# Mutating a minibinder against an Acinetobacter DUF2004 protein

A tyrosine set in a loop is the landmark of this site on the target, a DUF2004 domain-containing protein from Acinetobacter. The site also offers a loop phenylalanine, hydrophobic strand residues and several acidic side chains.

Target sequence: MKILETEVGILEFNYGWTKPISIDIDFQSFEINLVFEAFDGELVSDQQLNNYKLFKQEQSKYEGSILRLINEYILKESIQNKKFTPTSLVFKRDGSFGLLCDCDWDIDQGVVVILSPNEMVKNQDYFL

Starting binder, 64 residues in three helices: NSIDTLRGRSLRMLRLIIKFEKDPEIKEEARALLKQVDETPSKSEQAYLLVMFLKEVAERKAQQ

Predicted starting complex, target first:
């Protein structure tokens, strides 16, 4: 089991550097997996750390954006079964980051709420 | 909705690696990942794990 001590906490390697974190969406608290994308042998980059620190500093704002973006997507796609579940906040090596969600309207694909560089909701294929 | 999703395609690729890959280290890692994916309830998390493994394999082979 690989462990990395960082300024943002102790991380465990599991296809990226990971730890549990909590976010609040629509008055609900979710325990999700923070993930810094990394291949074997890589550490967390300065860009990934800085992006997560920005997320933490503005967390309520990002949580509001996530809810807005999901609701806009649900309306645009005429989705009836509206339940979604945040699972992982992923910081990629290229500086982008987004929230992976399971969703009842597409159990097999889920969605990603991309927060940077551009805000959008897509199937996870677009981001991963 | 279909087996032609990112997760579904990635899982099919994983099973092909388990069956046909010549590198025993990659083959054993693929078997371990299949077990980990089977133990992971979230389809979104499964997709992430599968994609990361396939990218790792591609990166290793590109360096050979």
């Amino acid at each position: 089991m690989k462990i990395l001590e960082t300024e943002v906490g102790i991380l465990e390697f599991n296809y990226g550097w990971t730890k549990p974190i909590s976010i609040d969406i629509d008055f609900q608290s979710f325990e999700i997996n923070l993930v810094f994308e990394a291949f074997d042998g890589e550490l967390v980059s300065d860009q990934q750390l800085n992006n997560y620190k920005l997320f933490k500093q503005e967390q309520s704002k990002y949580e509001g954006s996530i809810l807005r973006l999901i609701n806009e997507y649900i309306l645009k796609e005429s989705i009836q079964n509206k339940k979604f579940t945040p699972t992982s906040l992923v910081f990629k090596r290229d500086g982008s980051f987004g929230l992976l969600c399971d969703c009842d309207w597409d159990i097999d694909q889920g969605v990603v709420v991309i927060l940077s560089p551009n805000e959008m909701v897509k199937n996870q294929d677009y981001f991963l | 909705n279909s087996i032609d999703t990112l997760r579904g395609r990635s899982l099919r690729m994983l099973r092909l690696i388990i069956k046909f890959e010549k590198d025993p280290e990659i083959k054993e890692e693929a078997r371990a990942l299949l077990k980990q994916v089977d133990e992971t309830p979230s389809k979104s998390e499964q997709a992430y794990l599968l994609v990361m493994f396939l990218k790792e394999v591609a990166e290793r082979k590109a360096q050979q």

Every structure here is a model, and every binding outcome is predicted from those models rather than measured. Each candidate is made from, and compared with, the current lead, which at first is the starting binder.

## T5->Q + V51->F

Binder T5, in the opening loop, rests against target D108 and Q109, while V51 in helix 3 touches target L128. The pair is predicted to destabilize the complex severely, and no reliable binding arrangement emerges. Both replacements are larger, so crowding is plausible, but neither can be blamed alone.

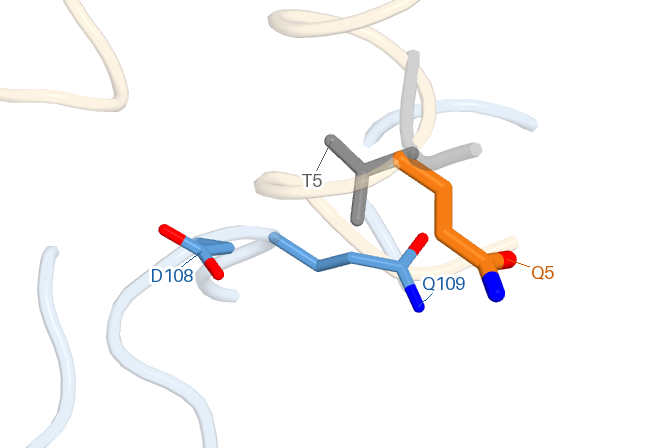
T5->Q overlaid on the earlier pose near target D108 and Q109, with the old side chain gray, the new one orange and target residues blue, as in all close-ups. Each close-up shows one of several predicted models, with close polar atoms joined by dashes; the text counts only contacts that most of the models share.

## R7->H + Q36->H

Binder R7 in helix 1 forms a salt bridge with target D108, and Q36 in helix 2 hydrogen-bonds to target N14. Computed binding goes down sharply. Each histidine only grazes its former partner, probably because it lacks the original reach and, at position 7, a dependable charge. Binder K43 picks up D108, but binder R9 loses its salt bridge to target D125, and binder S44 trades bonds to target C101 and Q124 for one to T87.

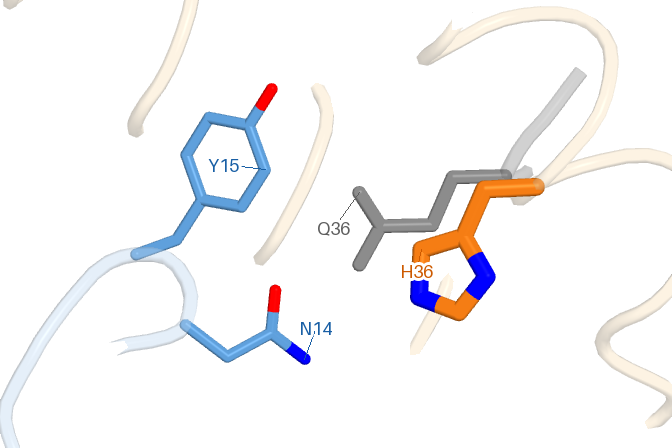
Q36->H beside target N14 and Y15.

## Y48->A

Binder Y48 in helix 3 lies against target Y15 and V35 and hydrogen-bonds to the Y15 backbone. With alanine, predicted binding falls steeply and the binder's placement becomes uncertain. A methyl group presumably replaces neither the ring's surface nor its polar tip.

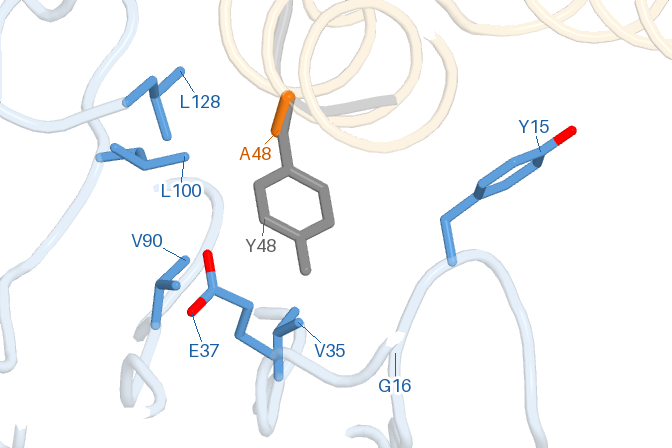
Y48->A overlaid on the earlier pose among target Y15, V35, V90 and L100.

## R9->E + E56->H

Binder R9 in helix 1 pairs with target D125, while E56 in helix 3 touches target F39 and hydrogen-bonds to the D40 backbone. This candidate is predicted to destabilize the complex greatly. E9 finds no lasting partner, and H56 merely brushes F39 and D40. Binder L6 also leaves target L128 and gains a backbone hydrogen bond to D125. Repulsion between E9 and D125 may contribute, though the two mutations cannot be separated.

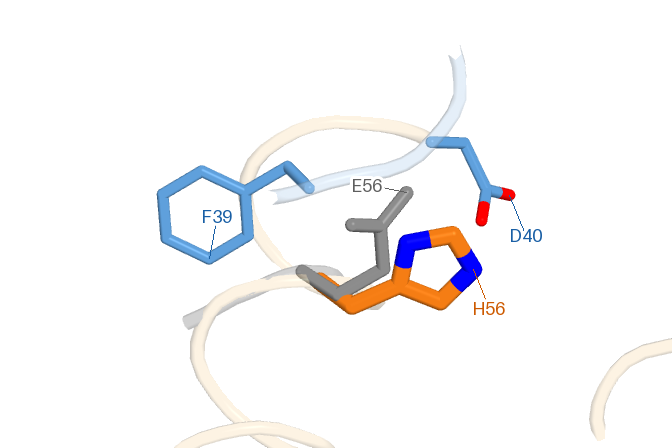
E56->H beside target F39 and D40.

## K43->E

Binder K43, early in helix 3, leans on target I107 and bonds through its backbone to target D102. Computed binding drops a long way, and the model cannot place the binder with confidence. A carboxylate is likely unwelcome near target D102 and D108, although losing lysine's own contribution could matter as much.

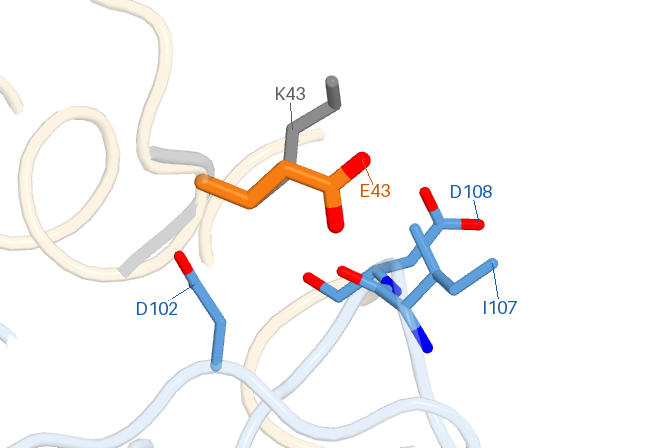
K43->E overlaid on the earlier pose near target D102, I107 and D108.

## E59->K

Binder E59, late in helix 3, rests on target F39. Lysine is predicted to stabilize the complex, and this candidate becomes the current lead. K59 keeps the F39 contact and adds a salt bridge to target E42. The likely lesson is that lysine can lay its hydrocarbon stem on a ring while its charge complements an acidic loop.

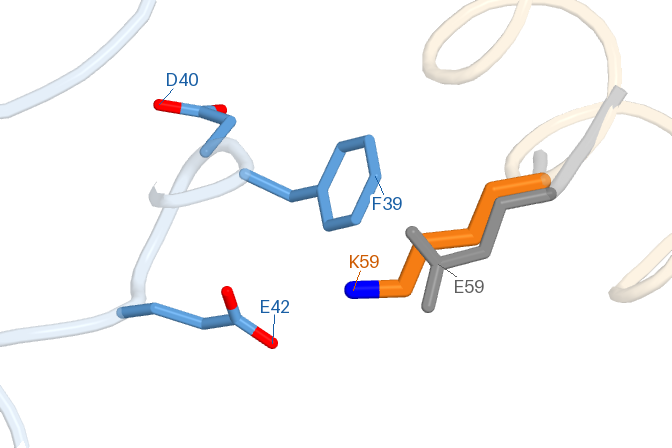
E59->K beside target F39, D40 and E42.

## M52->H + E56->V

In helix 3, binder M52 touches target Y15, E37 and F39. Binder E56 contacts target F39 and D40, bonding to the D40 backbone but sitting close to its like charge. Computed binding goes up, and both mutations join K59 in the current lead.

H52 stays against Y15 and F39 and gains a hydrogen bond to the target A38 backbone, while V56 keeps the F39 contact without the charge conflict. Salt bridges rearrange too: binder K55 pairs with target E37 and binder R60 with D40, while K59 lets go of E42. Binder Q36 now also touches Y15. Relieved repulsion and the added hydrogen bond may both help, but the credit belongs to the pair.

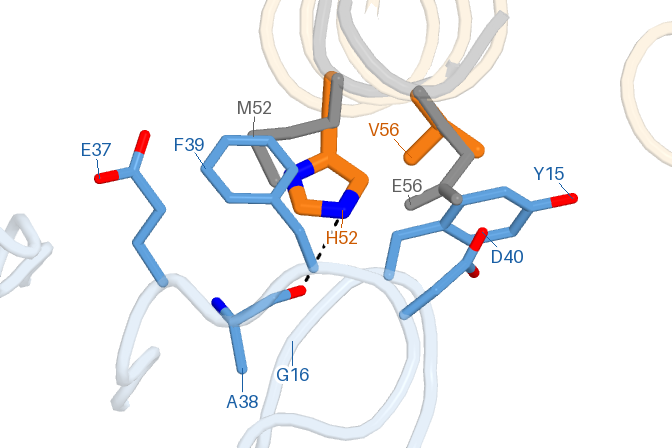
M52->H + E56->V beside target Y15, E37, A38, F39 and D40.

## S44->I

Binder S44, early in helix 3, hydrogen-bonds to target D102, Q124 and the C101 backbone. Isoleucine is predicted to destabilize the complex heavily, leaving no dependable docked structure. This spot probably needs a small polar residue, since isoleucine both removes the hydroxyl and adds branched bulk.

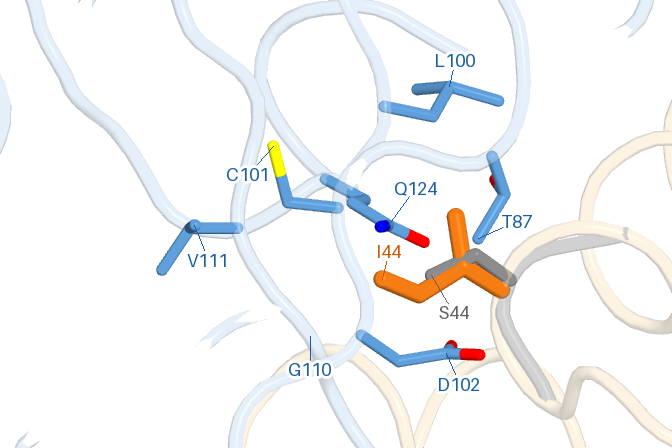
S44->I overlaid on the earlier pose among target T87, C101, D102 and Q124.

## N1->F + L49->E

Binder N1, at the chain's start, has no lasting target contact, whereas L49 in helix 3 sits against target Y15. Computed binding goes far down, and the binding mode is unresolved. Putting a charge into the hydrophobic surroundings of Y15 is the likelier cause, but an effect of the new phenylalanine cannot be excluded.

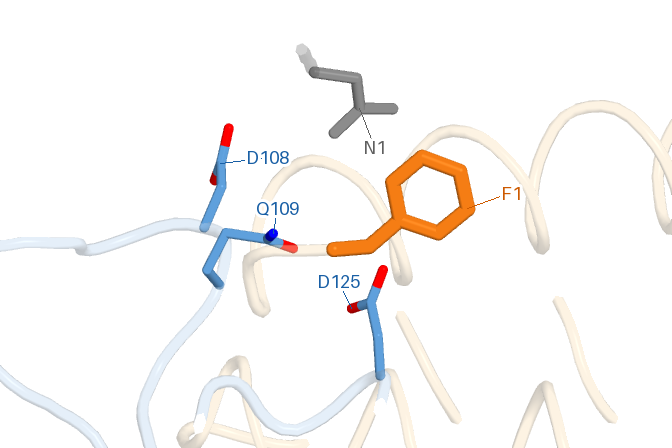
N1->F overlaid on the earlier pose near target D108, Q109 and D125.

## S44->F + Y48->I

Binder S44 bonds to target C101, D102 and Q124. One turn along, Y48 bonds to the target Y15 backbone and, in the current lead, touches Y15, V35 and V90. The predicted result is a major destabilization, with no trustworthy placement. Both hydroxyls disappear, and bulk shifts to where serine fitted. This agrees with the earlier single mutations at these positions, without showing which change costs more.

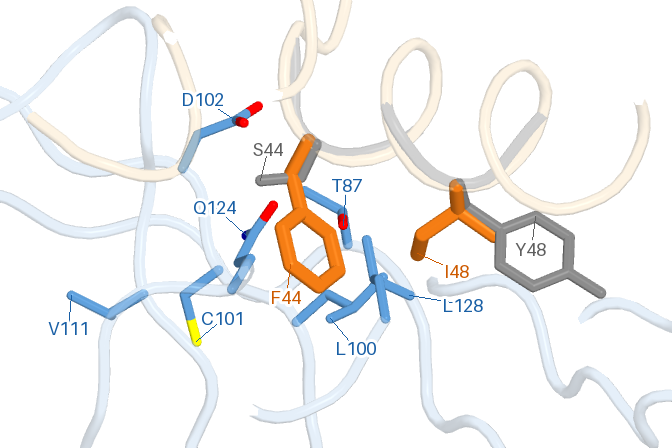
S44->F + Y48->I overlaid on the earlier pose near target T87, C101, D102, Q124 and L128.

## Y48->F

This candidate keeps the ring of binder Y48, which meets target Y15, V35 and V90, and removes only its hydroxyl. Computed binding plunges, and the model again settles on no clear arrangement. The hydroxyl's bond to the Y15 backbone therefore appears central, which would also fit the results with alanine and isoleucine.

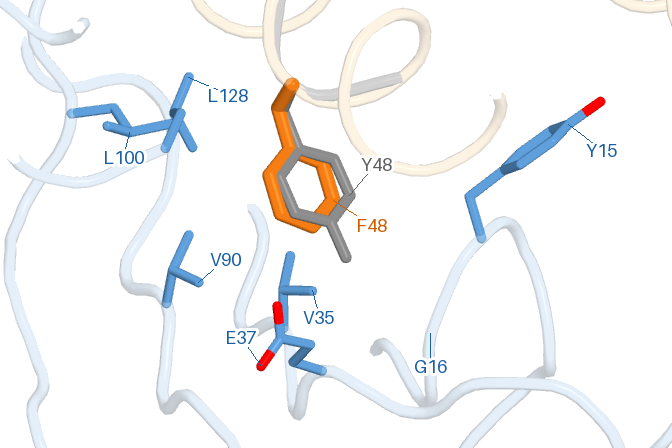
Y48->F overlaid on the earlier pose among target Y15, G16, V35 and V90.

## L33->I

Binder L33 in helix 2 lies against target Y15. Its isomer is predicted to destabilize the complex, plainly though not drastically. I33 still reaches Y15, but binder F53 no longer does. Branching nearer the backbone may disturb how neighboring side chains fit around the ring.

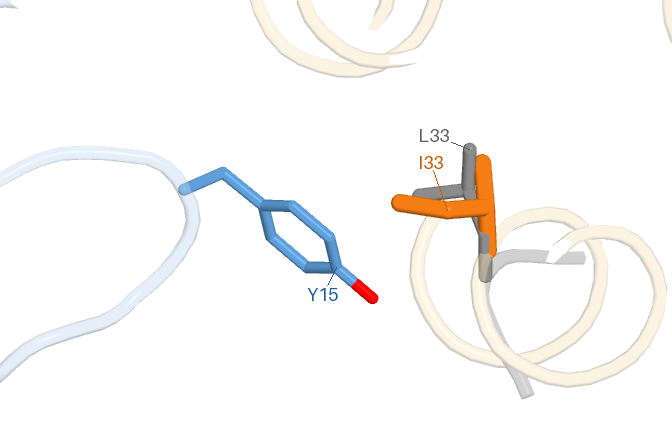
L33->I beside target Y15.

## M13->Q + Q36->E

Binder M13 in helix 1 makes no persistent target contact, while Q36 bonds to target N14 and touches Y15. Computed binding goes down greatly, and the binder docks differently. Q13 now bonds to N14, and E36 has no stable partner. Glutamate cannot donate a hydrogen bond as glutamine does, which may matter, but replacing M13 could also alter the binder's own packing.

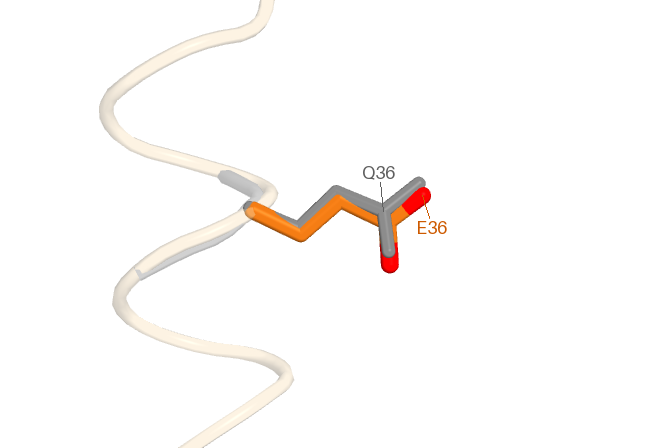
Q36->E with the old binder overlaid on the new pose, and no target residue near enough to draw.

## L49->V

Binder L49 is another helix 3 contact with target Y15. With valine, predicted binding is essentially unchanged, and the current lead keeps leucine. V49 still touches Y15, and binder Y48 gains contact with target L100 and L128. This position seems to allow a smaller side chain, provided it stays hydrophobic.

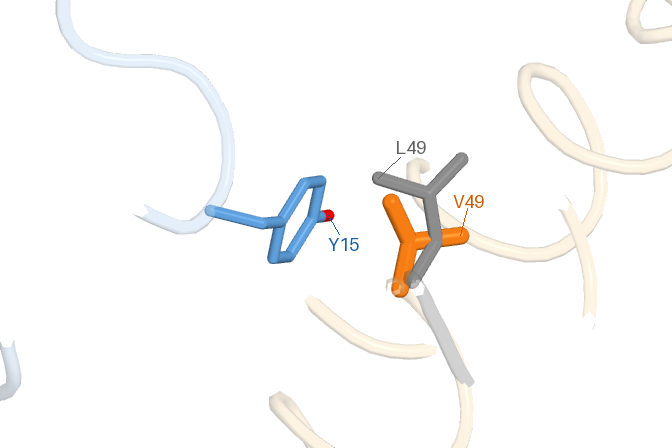
L49->V beside target Y15.

## K43->A

In the current lead, binder K43 rests against target I107. Alanine is predicted to destabilize the complex severely, and no convincing placement remains. Since a neutral residue does this as well as glutamate, repulsion cannot be the whole explanation. Lysine probably supplies both a long stem for I107 and a positive charge near the target's acids.

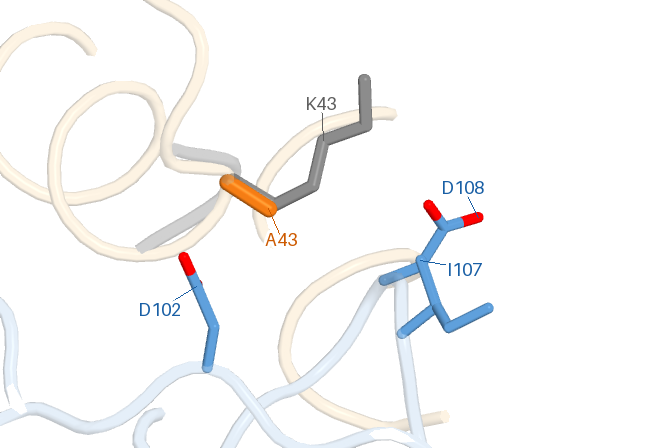
K43->A overlaid on the earlier pose near target D102, I107 and D108.

## R9->A

Binder R9 forms a salt bridge with target D125. Computed binding holds about level with alanine, and the current lead retains arginine. A9 has no lasting target contact, so the bridge appears dispensable. The earlier drop with R9->E + E56->H thus more likely reflects the added negative charge, the histidine, or both.

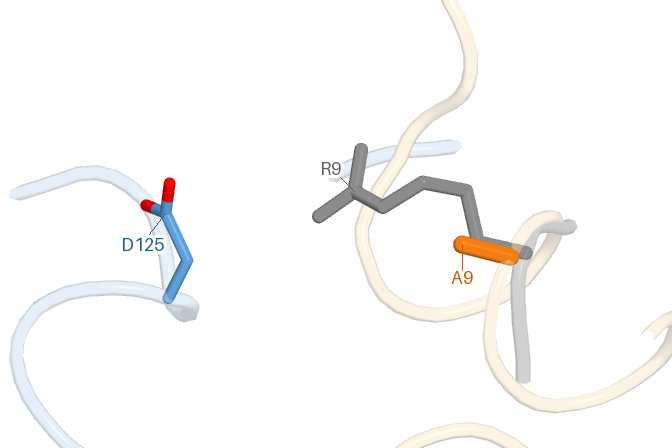
R9->A near target D125.

## K55->H

Binder K55 in helix 3 pairs with target E37 and lies on F39, though near the like charge of target K92. Computed binding goes down steeply, and the docking becomes unreliable. Shorter and mostly neutral, histidine probably cannot keep the salt bridge, and any relief near K92 seems not to compensate.

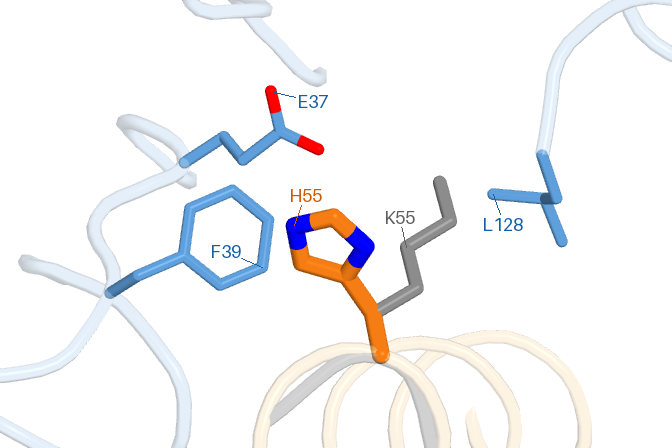
K55->H overlaid on the earlier pose near target E37, F39 and L128.

## The resulting design

The best design carries M52->H + E56->V + E59->K. It is predicted to bind far better than the starting binder, with a confidently modeled interface.

Final sequence: NSIDTLRGRSLRMLRLIIKFEKDPEIKEEARALLKQVDETPSKSEQAYLLVHFLKVVAKRKAQQ

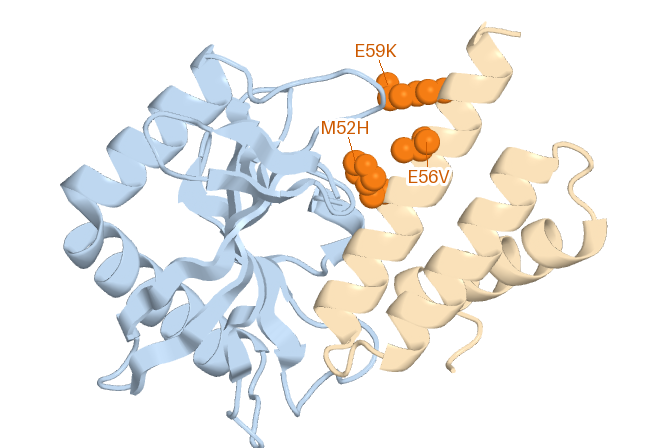
The whole final complex, with the target pale blue, the binder pale orange and the mutated side chains as orange spheres.

## What this target wants

The predictions favor an interface carried by helix 3 and centered on target Y15. Binder position 48 needs tyrosine, hydroxyl included. Around Y15, leucine is preferred to isoleucine at binder position 33, while position 49 accepts leucine or valine. Near target D102 and I107, the models favor a small hydrogen-bonding serine at binder position 44 and a long, positive lysine at 43.

Along the target loop from E37 to E42, they favor side chains that cover F39 without adding negative charge: lysine at binder positions 55 and 59, and histidine at 52 together with valine at 56. Binder T5, R7, Q36 and V51 are sensible to retain, although each was changed only alongside another residue. Binder R9 appears optional.

The predictions argue against hydrophobic bulk at binder position 44, acidic residues facing the target's acidic loops, and replacing the lysines at 43 or 55 with shorter side chains.